User: The target is GD13993, a protein from fruit flies of the melanogaster subgroup, possibly just one domain of it.

Target sequence: MPTFEEIVEKAKNFKNLPSKEEFLEFYGYYKQATVGDCNIEEPEDEEKKARYNAWKSKAGLTAEDAKAYYIEVYKKYAPQYE

Starting antibody Fv: VH: QVQLQQSGAEVKKPGESLKISCKGSGYSFTFYDVGWVRQMPGKGLEWMGIILLAISVPRYSPSFQGQVTISADKSISTAYMQWSSLKASDTAMYYCARRDIRLRSRRRKETPPPGYIWGQGTMVTVSS VL: DIQMTQSPSTLSASVGDRVTITCRASQSIKSRLAWYQQKPGKAPKLLIYQATNLESGVPSRFSGSESGTEFTLTISSLQPDDFATYYCQQRLSLSGTFGQGTKLEIK

Modelled complex:
């Protein structure tokens, strides 16, 4: 089974950029997996706020479950972007 | 409090379709996963699959891939398992279970997520 | 997939005995193991989560331990109510694999 770290590298190498919504799914689980619960203040910029909300919505997930979810998000979208 | 209520027992013939349900209550349905477990008469527990409700992704055991369909309707907090054509060997008890994936918060300490929280089971009998 | 090998398949013991049931994982599962008790016609009941944490309402005679990929469920003094089948489950992967079960029969 590919590791979380291997999957993160594969996602960085997608041939096309995912949509904003798809990117935010990856981003939220990635930050929860690598940092833990959202630890920053809500930003003012709309794009940064979207990332903040994606991350904050994952509060409470363990690192192990956030990694598992990230991998499943990857599998969900990989056929379109590999 | 937290409850998974499964649909009632089914008696079916081979070749018939079936859809059984698992309704979650007392918690935020999409914050958790719903797994499905088969227990054939006199046998052990077999993990069949799961739906990751936050991202609407079903995942199947290799043994059950292509044999069943797992789905959900988030608007009514209900997960489903469906067969297009039942076999006598599908005779079993089917449990749904909530997979807890979040740390329990206790004053200044988080505890690991617990195991499955089980529904009461749906008995499916398939016979001629 | 992560395989869980549970032993023994059947265990006969007397009230008051100390009994131990073992599960071995095919790879590291990082303490992500649960133990369940199941009585005939009933859904499994969670006893232990994260290898060693006793679930609320479970008698203190139940305990769990781990060493590497080997996990044990111990009942320190067997009671008549403990006649049941016991299962371990790994919870590291989404494919929550179960051990084969141990039927505990009271003499």
């Amino acid at each position: 089974m590919p590791t979380f770290e291997e999957i993160v590298e594969k996602a960085k190498n997608f041939k096309n950029l995912p949509s904003k919504e798809e990117f935010l799914e990856f981003y939220g689980y990635y930050k929860q997996a690598t940092v833990g619960d959202c630890n920053i203040e809500e930003p003012e910029d709309e794009e940064k706020k979207a990332r903040y909300n994606a991350w904050k919505s994952k509060a409470g997930l363990t690192a192990e479950d956030a990694k598992a979810y990230y991998i499943e998000v990857y599998k969900k979208y990989a056929p379109q972007y590999e | 409090q937290v409850q998974l209520q499964q649909s009632g027992a089914e008696v079916k013939k081979p070749g018939e379709s079936l859809k059984i349900s698992c309704k979650g209550s007392g918690y935020s349905f999409t914050f958790y996963d719903v797994g499905w477990v088969r227990q054939m008469p006199g046998k052990g527990l077999e993990w069949m699959g799961i739906i990751l409700l936050a991202i609407s992704v079903p995942r199947y055991s290799p043994s059950f891939q292509g044999q069943v369909t797992i789905s959900a309707d988030k608007s009514i907090s209900t997960a489903y398992m469906q067969w297009s054509s039942l076999k006598a060997s599908d005779t079993a008890m089917y449990y749904c279970a909530r997979r807890d994936i979040r740390l329990r918060s206790r004053r200044r300490k988080e505890t690991p997520p617990p195991g499955y929280i089980w529904g009461q089971g749906t008995m499916v009998t398939v016979s001629s | 997939d992560i395989q869980m090998t549970q032993s023994p398949s059947t265990l006969s013991a007397s009230v008051g005995d100390r009994v131990t049931i073992t599960c071995r994982a095919s790879q590291s599962i990082k303490s992500r193991l649960a133990w369940y008790q199941q009585k005939p016609g009933k859904a499994p009941k969670l006893l232990i989560y994260q290898a060693t944490n006793l679930e609320s309402g479970v008698p203190s005679r139940f305990s769990g331990s781990e060493s590497g990929t080997e996990f044990t469920l111990t009942i320190s003094s067997l009671q008549p109510d403990d006649f049941a089948t016991y299962y371990c489950q790994q919870r590291l992967s989404l494919s929550g694999t179960f051990g084969q079960g141990t039927k505990l029969e009271i003499k």

Where is the site?

Expert: It spans a helical face bearing Tyr29, Glu64, Asp65, Tyr69 and Glu72, plus the Ala59–Thr62 loop and nearby Asp37. Antibody residues are marked heavy or light and numbered sequentially along each chain; unmarked residues are the target's. All structures and binding effects here are predictions and may be mistaken.

User: What is the net effect of heavy I101R + light S93G?

Expert: A predicted loss in binding. Heavy Ile101, in CDR-H3, lies against Leu61, Asp65 and Tyr69. Arginine gives up Leu61 and forms a salt bridge with Asp65, but heavy Arg99 loses its own, so one bridge merely replaces another. Light 93 makes no lasting contact either way.

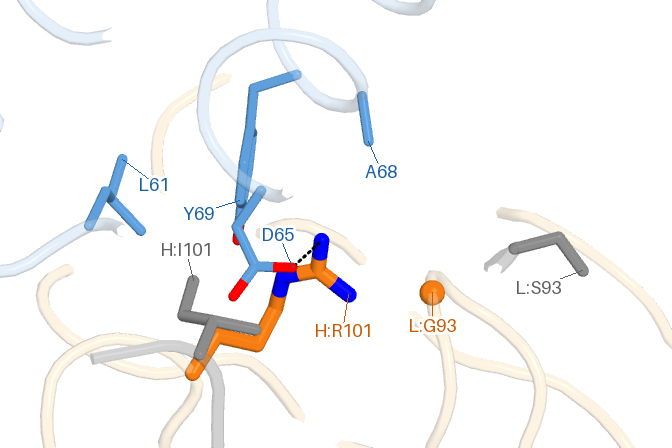
Heavy I101R + light S93G near Leu61, Asp65 and Tyr69, with old side chains gray, new ones orange and target residues blue. These views use one predicted model apiece and draw its polar contacts as dashes; the text counts only contacts that most of the models share.

User: Is light L92F + S93G an upgrade?

Expert: Yes, a predicted upgrade, and it becomes the working design. Light Leu92 in CDR-L3 only grazes Glu64, and neither new residue holds a steady contact, so the contacts leave the gain unexplained.

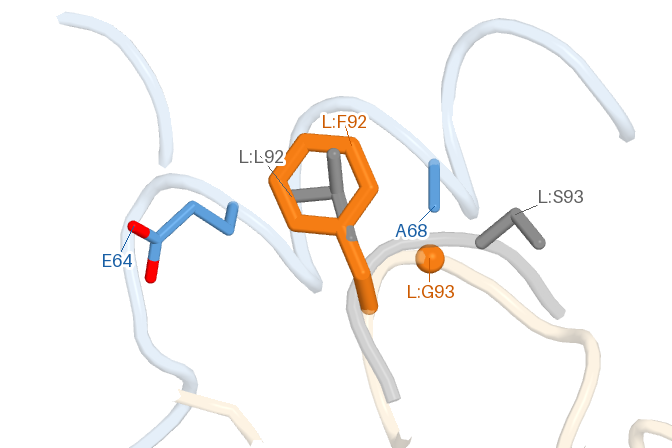
Light L92F + S93G beside Glu64 and Ala68.

User: Is binding preserved with heavy L52Y + R59P + I101V?

Expert: No, predicted binding falls sharply, and the complex can't be placed reliably. In CDR-H2, heavy Leu52 rests on Tyr69 and Glu72, while heavy Arg59 pairs with Glu72. Proline removes that charge, tyrosine may crowd the helix, and valine shortens the side chain meeting Leu61. Any could contribute.

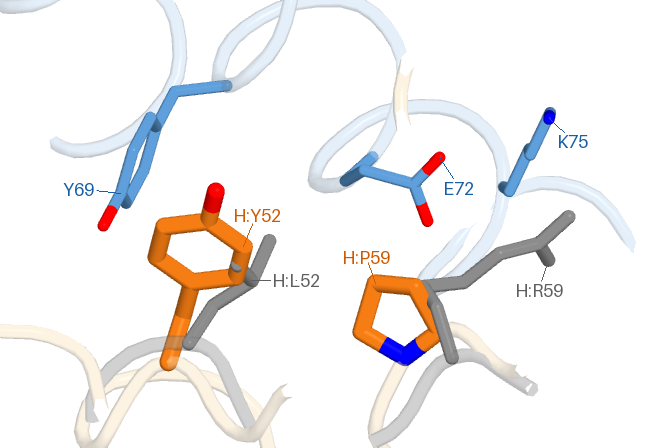
Heavy L52Y + R59P laid onto the earlier pose, near Tyr69, Glu72 and Lys75.

User: After heavy I101R + K109G, does it bind more or less avidly?

Expert: Less avidly, the prediction suggests. Heavy Arg101 keeps Tyr69 but loses Leu61, while heavy Arg99 releases Asp65 and heavy Pro113 leaves Thr62, with nothing in return. Heavy 109 stays off the target.

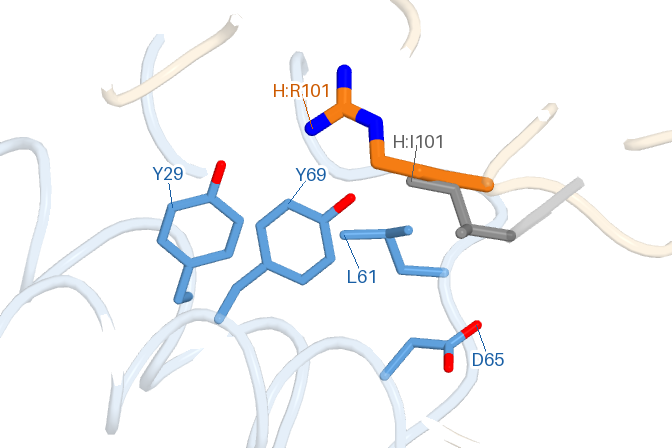
Heavy I101R among Tyr29, Leu61, Asp65 and Tyr69.

User: What does heavy R59W + L103R do overall?

Expert: It brings a large predicted loss. Heavy Arg103 trades leucine's Thr62 contact for a salt bridge to Asp37 and more contact with Gly60. However, heavy Trp59 hardly reaches Glu72 and cannot pair with its charge, which plausibly outweighs those gains.

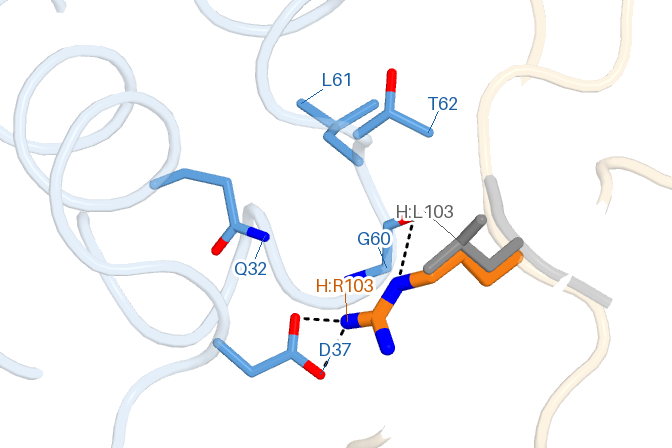
Heavy L103R near Asp37, Gly60 and Thr62.

User: Does heavy R102M + E110D improve on the working design?

Expert: No, it's a steep predicted downgrade. Heavy Arg102 hydrogen-bonds to the backbone of Lys58 and Ala59; methionine has no side-chain donor and keeps only Gly60. Heavy Asp110 avoids glutamate's close approach to the like-charged Asp37, but contacts with Thr62, Tyr69 and Glu72 are lost elsewhere.

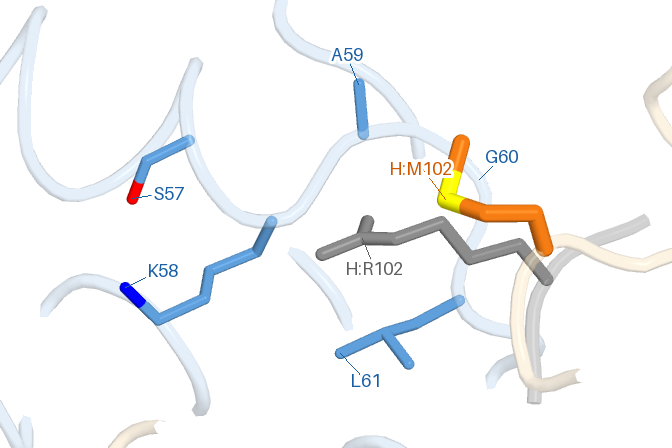
Heavy R102M along Ser57 to Leu61.

User: Does binding hold up with heavy S56D + I101R + L103R?

Expert: It holds and improves in the prediction, so all three carry forward. Heavy Arg101 takes over Asp65 from heavy Arg99 and hydrogen-bonds to Tyr69. Heavy Arg103 pairs with Asp37 and grips Gly60's backbone, while heavy Asp56 has no stable contact. Both arginines appear in earlier losing rounds, so their value probably depends on the accompanying mutations.

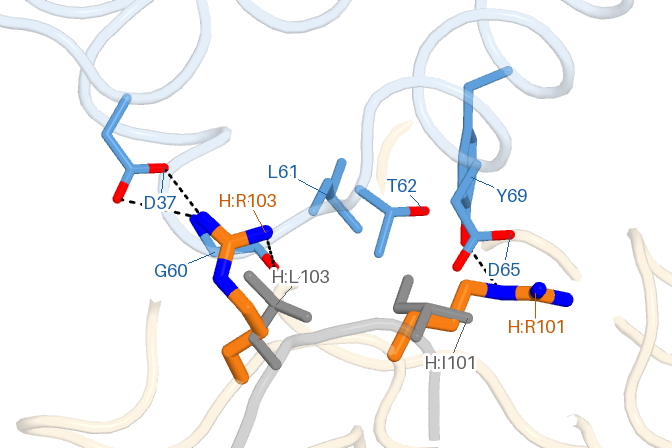
Heavy I101R + L103R with Asp37, Gly60, Asp65 and Tyr69.

User: Is binding tighter or weaker after heavy I55W + R102E?

Expert: Predicted to be much weaker, with no dependable pose. Heavy Ile55 nestles against Tyr29, Glu72 and Val73, where tryptophan may be too bulky. Glutamate at heavy 102 cannot donate arginine's hydrogen bond to Ser57's backbone, and it adds negative charge to a largely acidic site.

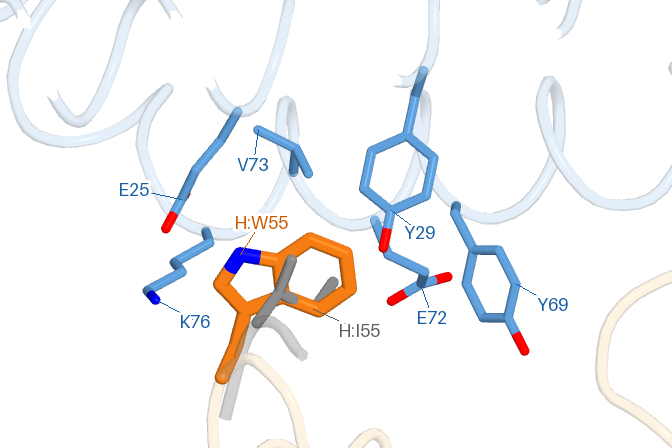
Heavy I55W among Tyr29, Tyr69, Glu72 and Val73.

User: What is the net result of heavy F31R + D33A?

Expert: A predicted gain, and both CDR-H1 mutations join the working design. Heavy Phe31 merely brushes Ser57, whereas arginine hydrogen-bonds to the backbone of Ser57 and Ala59. Heavy Ala33 surrenders aspartate's bond to Tyr69. The pose shifts: heavy Ile55 meets Tyr69, heavy Arg99 regains Asp65, and heavy Arg101 turns to the loop. Exposed backbone carbonyls there probably suit arginine's donors.

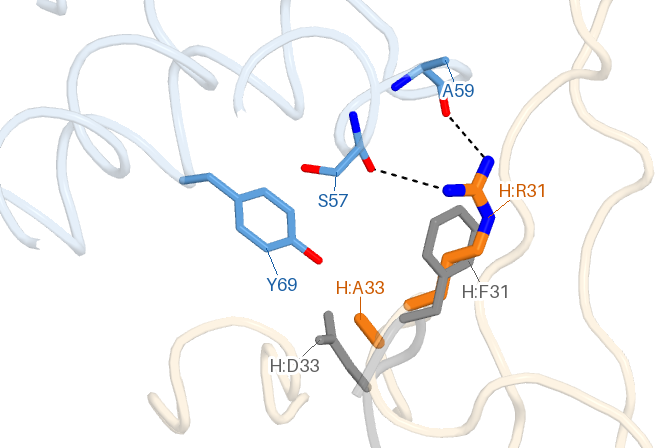
Heavy F31R + D33A with Ser57, Ala59 and Tyr69.

User: Is heavy A33R + I55L + R104S a step up?

Expert: No, a big predicted step down, without a trustworthy pose. Arginine may not fit where heavy Ala33 skims Tyr69, and leucine branches differently from heavy Ile55 against Tyr29 and Val73. Removing heavy Arg104's like charge near Lys56 doesn't rescue the combination.

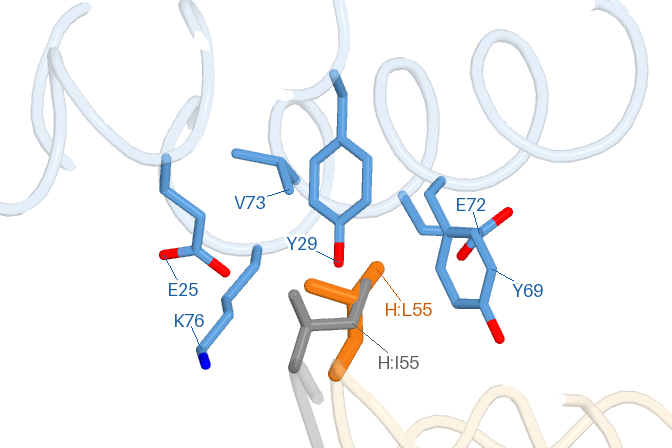
Heavy I55L near Tyr29, Tyr69, Val73 and Lys76.

User: Is binding retained with heavy D100N + light K30R?

Expert: Yes, essentially retained in the prediction, and the working design stays. Light Lys30's salt bridge to Glu64 disappears with arginine, but light Arg91 picks up Asp65, perhaps compensating. Neither residue at heavy 100 engages the target.

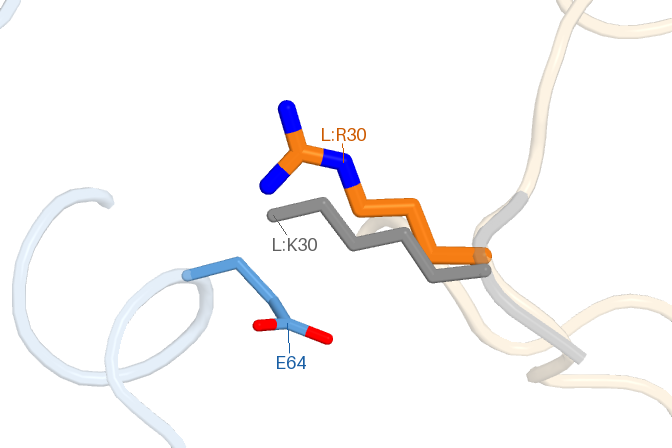
Light K30R beside Glu64.

User: Does heavy A33D + R101F + light F92Y bind more or less avidly?

Expert: Far less avidly, as modelled. Heavy Arg101 lies along Lys58, Gly60 and Leu61 and bonds to the backbone of Ser57 and Ala59; phenylalanine keeps only Leu61, a likely cost. Heavy Asp33 restores the Tyr69 bond. Light Tyr92 still meets Glu64, but light Arg32 loses its bridge there.

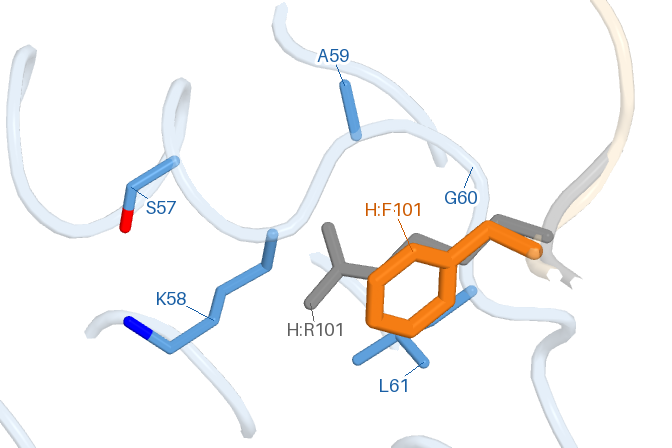
Heavy R101F along Ser57 to Leu61.

User: On balance, what does light F92Y + L94V do?

Expert: It causes a large predicted loss. Light Leu94 covers Asp65 and Ala68, while the shorter valine scarcely reaches the helix. Light Tyr92 loosens phenylalanine's contact with Glu64, and light Arg32's bridge breaks again. Both rounds with this tyrosine lose that bridge, though neither isolates it.

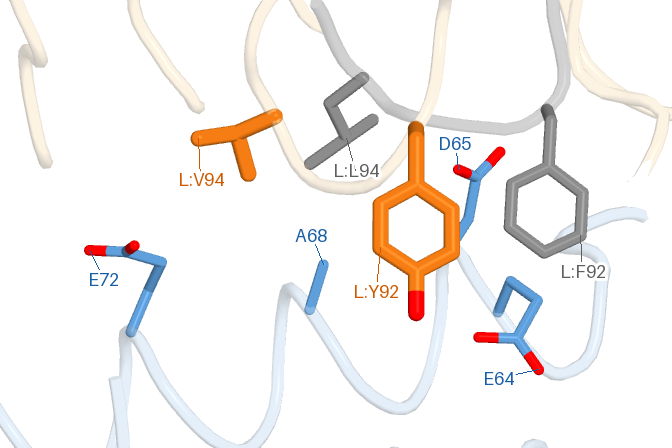
Light F92Y + L94V facing Glu64, Asp65, Ala68 and Glu72.

User: Is heavy R102S + light R32Y an upgrade?

Expert: No, a predicted sideways move, so it isn't kept. Salt bridges from heavy Arg102 to Asp37 and light Arg32 to Glu64 both vanish. Heavy Ser102 keeps the backbone bond to Gly60, light Tyr32 keeps Thr62, and light Arg91 gains Asp65. The two lost bridges seem replaceable in this pose.

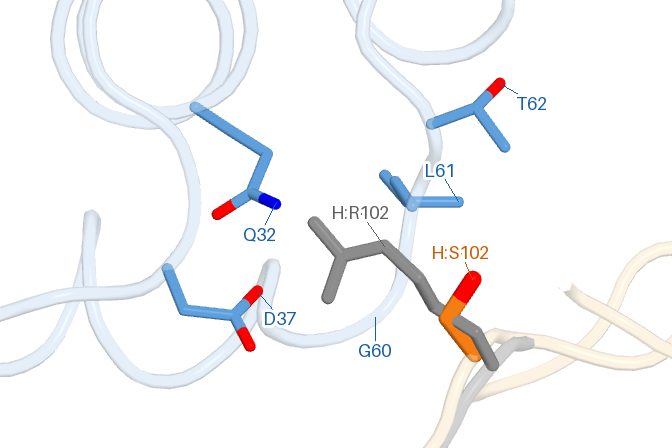
Heavy R102S near Asp37 and Gly60.

User: Is binding preserved with heavy R101W + R104W + light R32H?

Expert: No, it's predicted to be greatly reduced. Heavy Trp101 moves to Thr62 and Asp65, abandoning arginine's backbone bonds to Ser57 and Ala59, which again suggests those matter. Heavy Trp104 removes the charge near Lys56 but finds no partner, and light His32 keeps Thr62 without bridging Glu64.

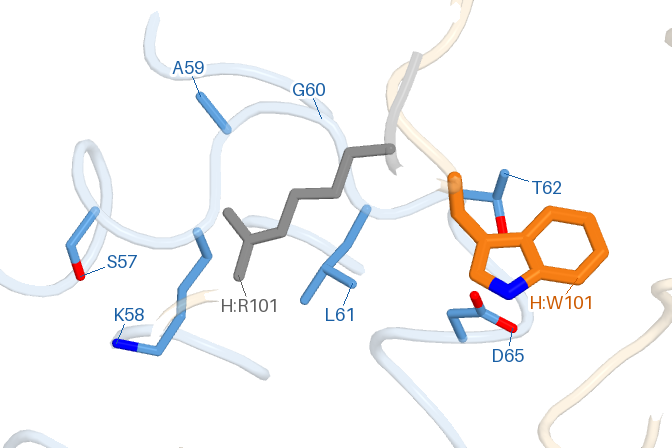
Heavy R101W with Ser57, Ala59, Thr62 and Asp65.

User: After heavy I55N + R99K, is binding stronger or weaker?

Expert: Weaker, by prediction. Heavy Lys99 keeps the Asp65 bridge. Heavy Asn55 adds hydrogen bonds to Glu25 and Tyr29 but loses isoleucine's contact with Tyr69 and Glu72. This partly hydrophobic patch probably favors a snug nonpolar side chain.

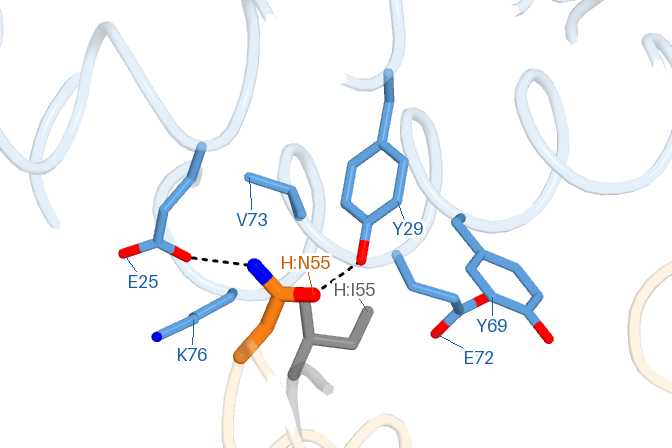
Heavy I55N among Glu25, Tyr29, Tyr69 and Glu72.

User: What is the net effect of heavy R99N + light R32L?

Expert: A predicted loss. Both neutral replacements disengage, dropping heavy Arg99's bridge to Asp65 and light Arg32's contacts with Thr62 and Glu64. The pose shifts, and heavy Arg101 takes up Asp65, while it and heavy Arg31 release Ser57. Covering the acid apparently costs some of the loop grip.

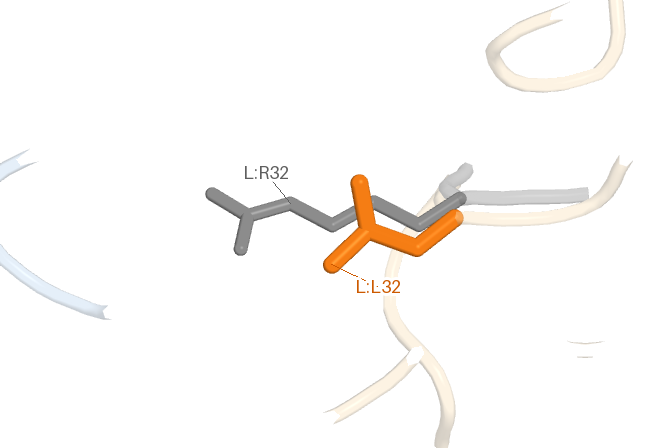
Light R32L, with the old binder laid onto the new pose and no target residue close enough to draw.

User: Is heavy R31Q + L52S + S105L an improvement?

Expert: No, a major predicted downgrade. Heavy Gln31 loses arginine's backbone bonds to Ser57 and Ala59. The small heavy Ser52 keeps Tyr69 but not Glu72, which heavy Val57 and heavy Arg59 also release. Heavy Leu105 loses serine's faint touch on Asp37. Two anchors seem to weaken at once.

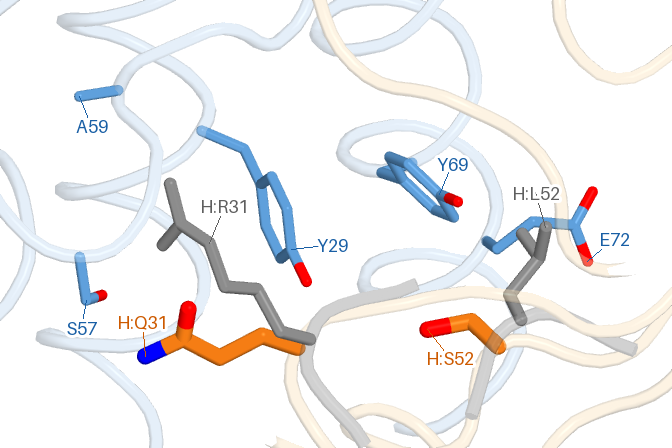
Heavy R31Q + L52S near Ser57, Ala59, Tyr69 and Glu72.

User: Which design is best overall?

Expert: The working design from round nine, with heavy F31R + D33A + S56D + I101R + L103R and light L92F + S93G. It is predicted to bind far better than the start, with a confidently modelled interface.

Final sequences: VH: QVQLQQSGAEVKKPGESLKISCKGSGYSFTRYAVGWVRQMPGKGLEWMGIILLAIDVPRYSPSFQGQVTISADKSISTAYMQWSSLKASDTAMYYCARRDRRRRSRRRKETPPPGYIWGQGTMVTVSS VL: DIQMTQSPSTLSASVGDRVTITCRASQSIKSRLAWYQQKPGKAPKLLIYQATNLESGVPSRFSGSESGTEFTLTISSLQPDDFATYYCQQRFGLSGTFGQGTKLEIK

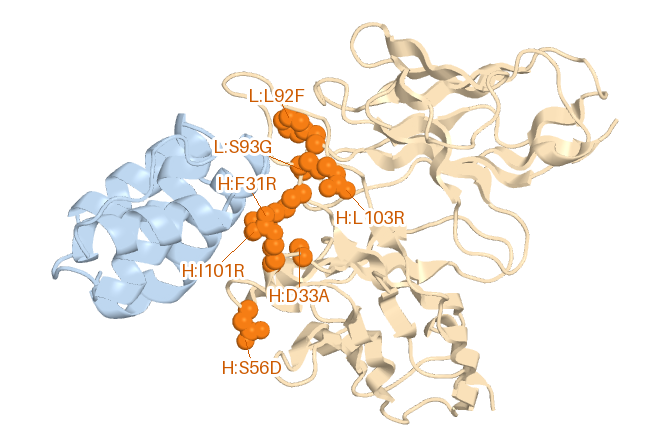
The final complex, with the target pale blue, the binder pale orange and side chains that differ from the start as orange spheres.

User: What does this target want from a binder?

Expert: The predictions favor arginines at heavy 31 and 101 donating hydrogen bonds to the backbone of Ser57 and Ala59, with positive charges at heavy 59 for Glu72 and heavy 99 for Asp65. They favor medium aliphatic side chains on the helical face: heavy Leu52 and heavy Ile55 around Tyr69, and light Leu94 over Ala68. The best design also has a small residue at heavy 33 and phenylalanine at light 92 against Glu64. Individual bridges to Asp37 and Glu64 look more negotiable.

They disfavor aromatics at heavy 101, replacing heavy Ile55, removing heavy Arg59's charge, and shrinking heavy Leu52 or light Leu94. Because these mutations all come in combinations, each preference is an inference.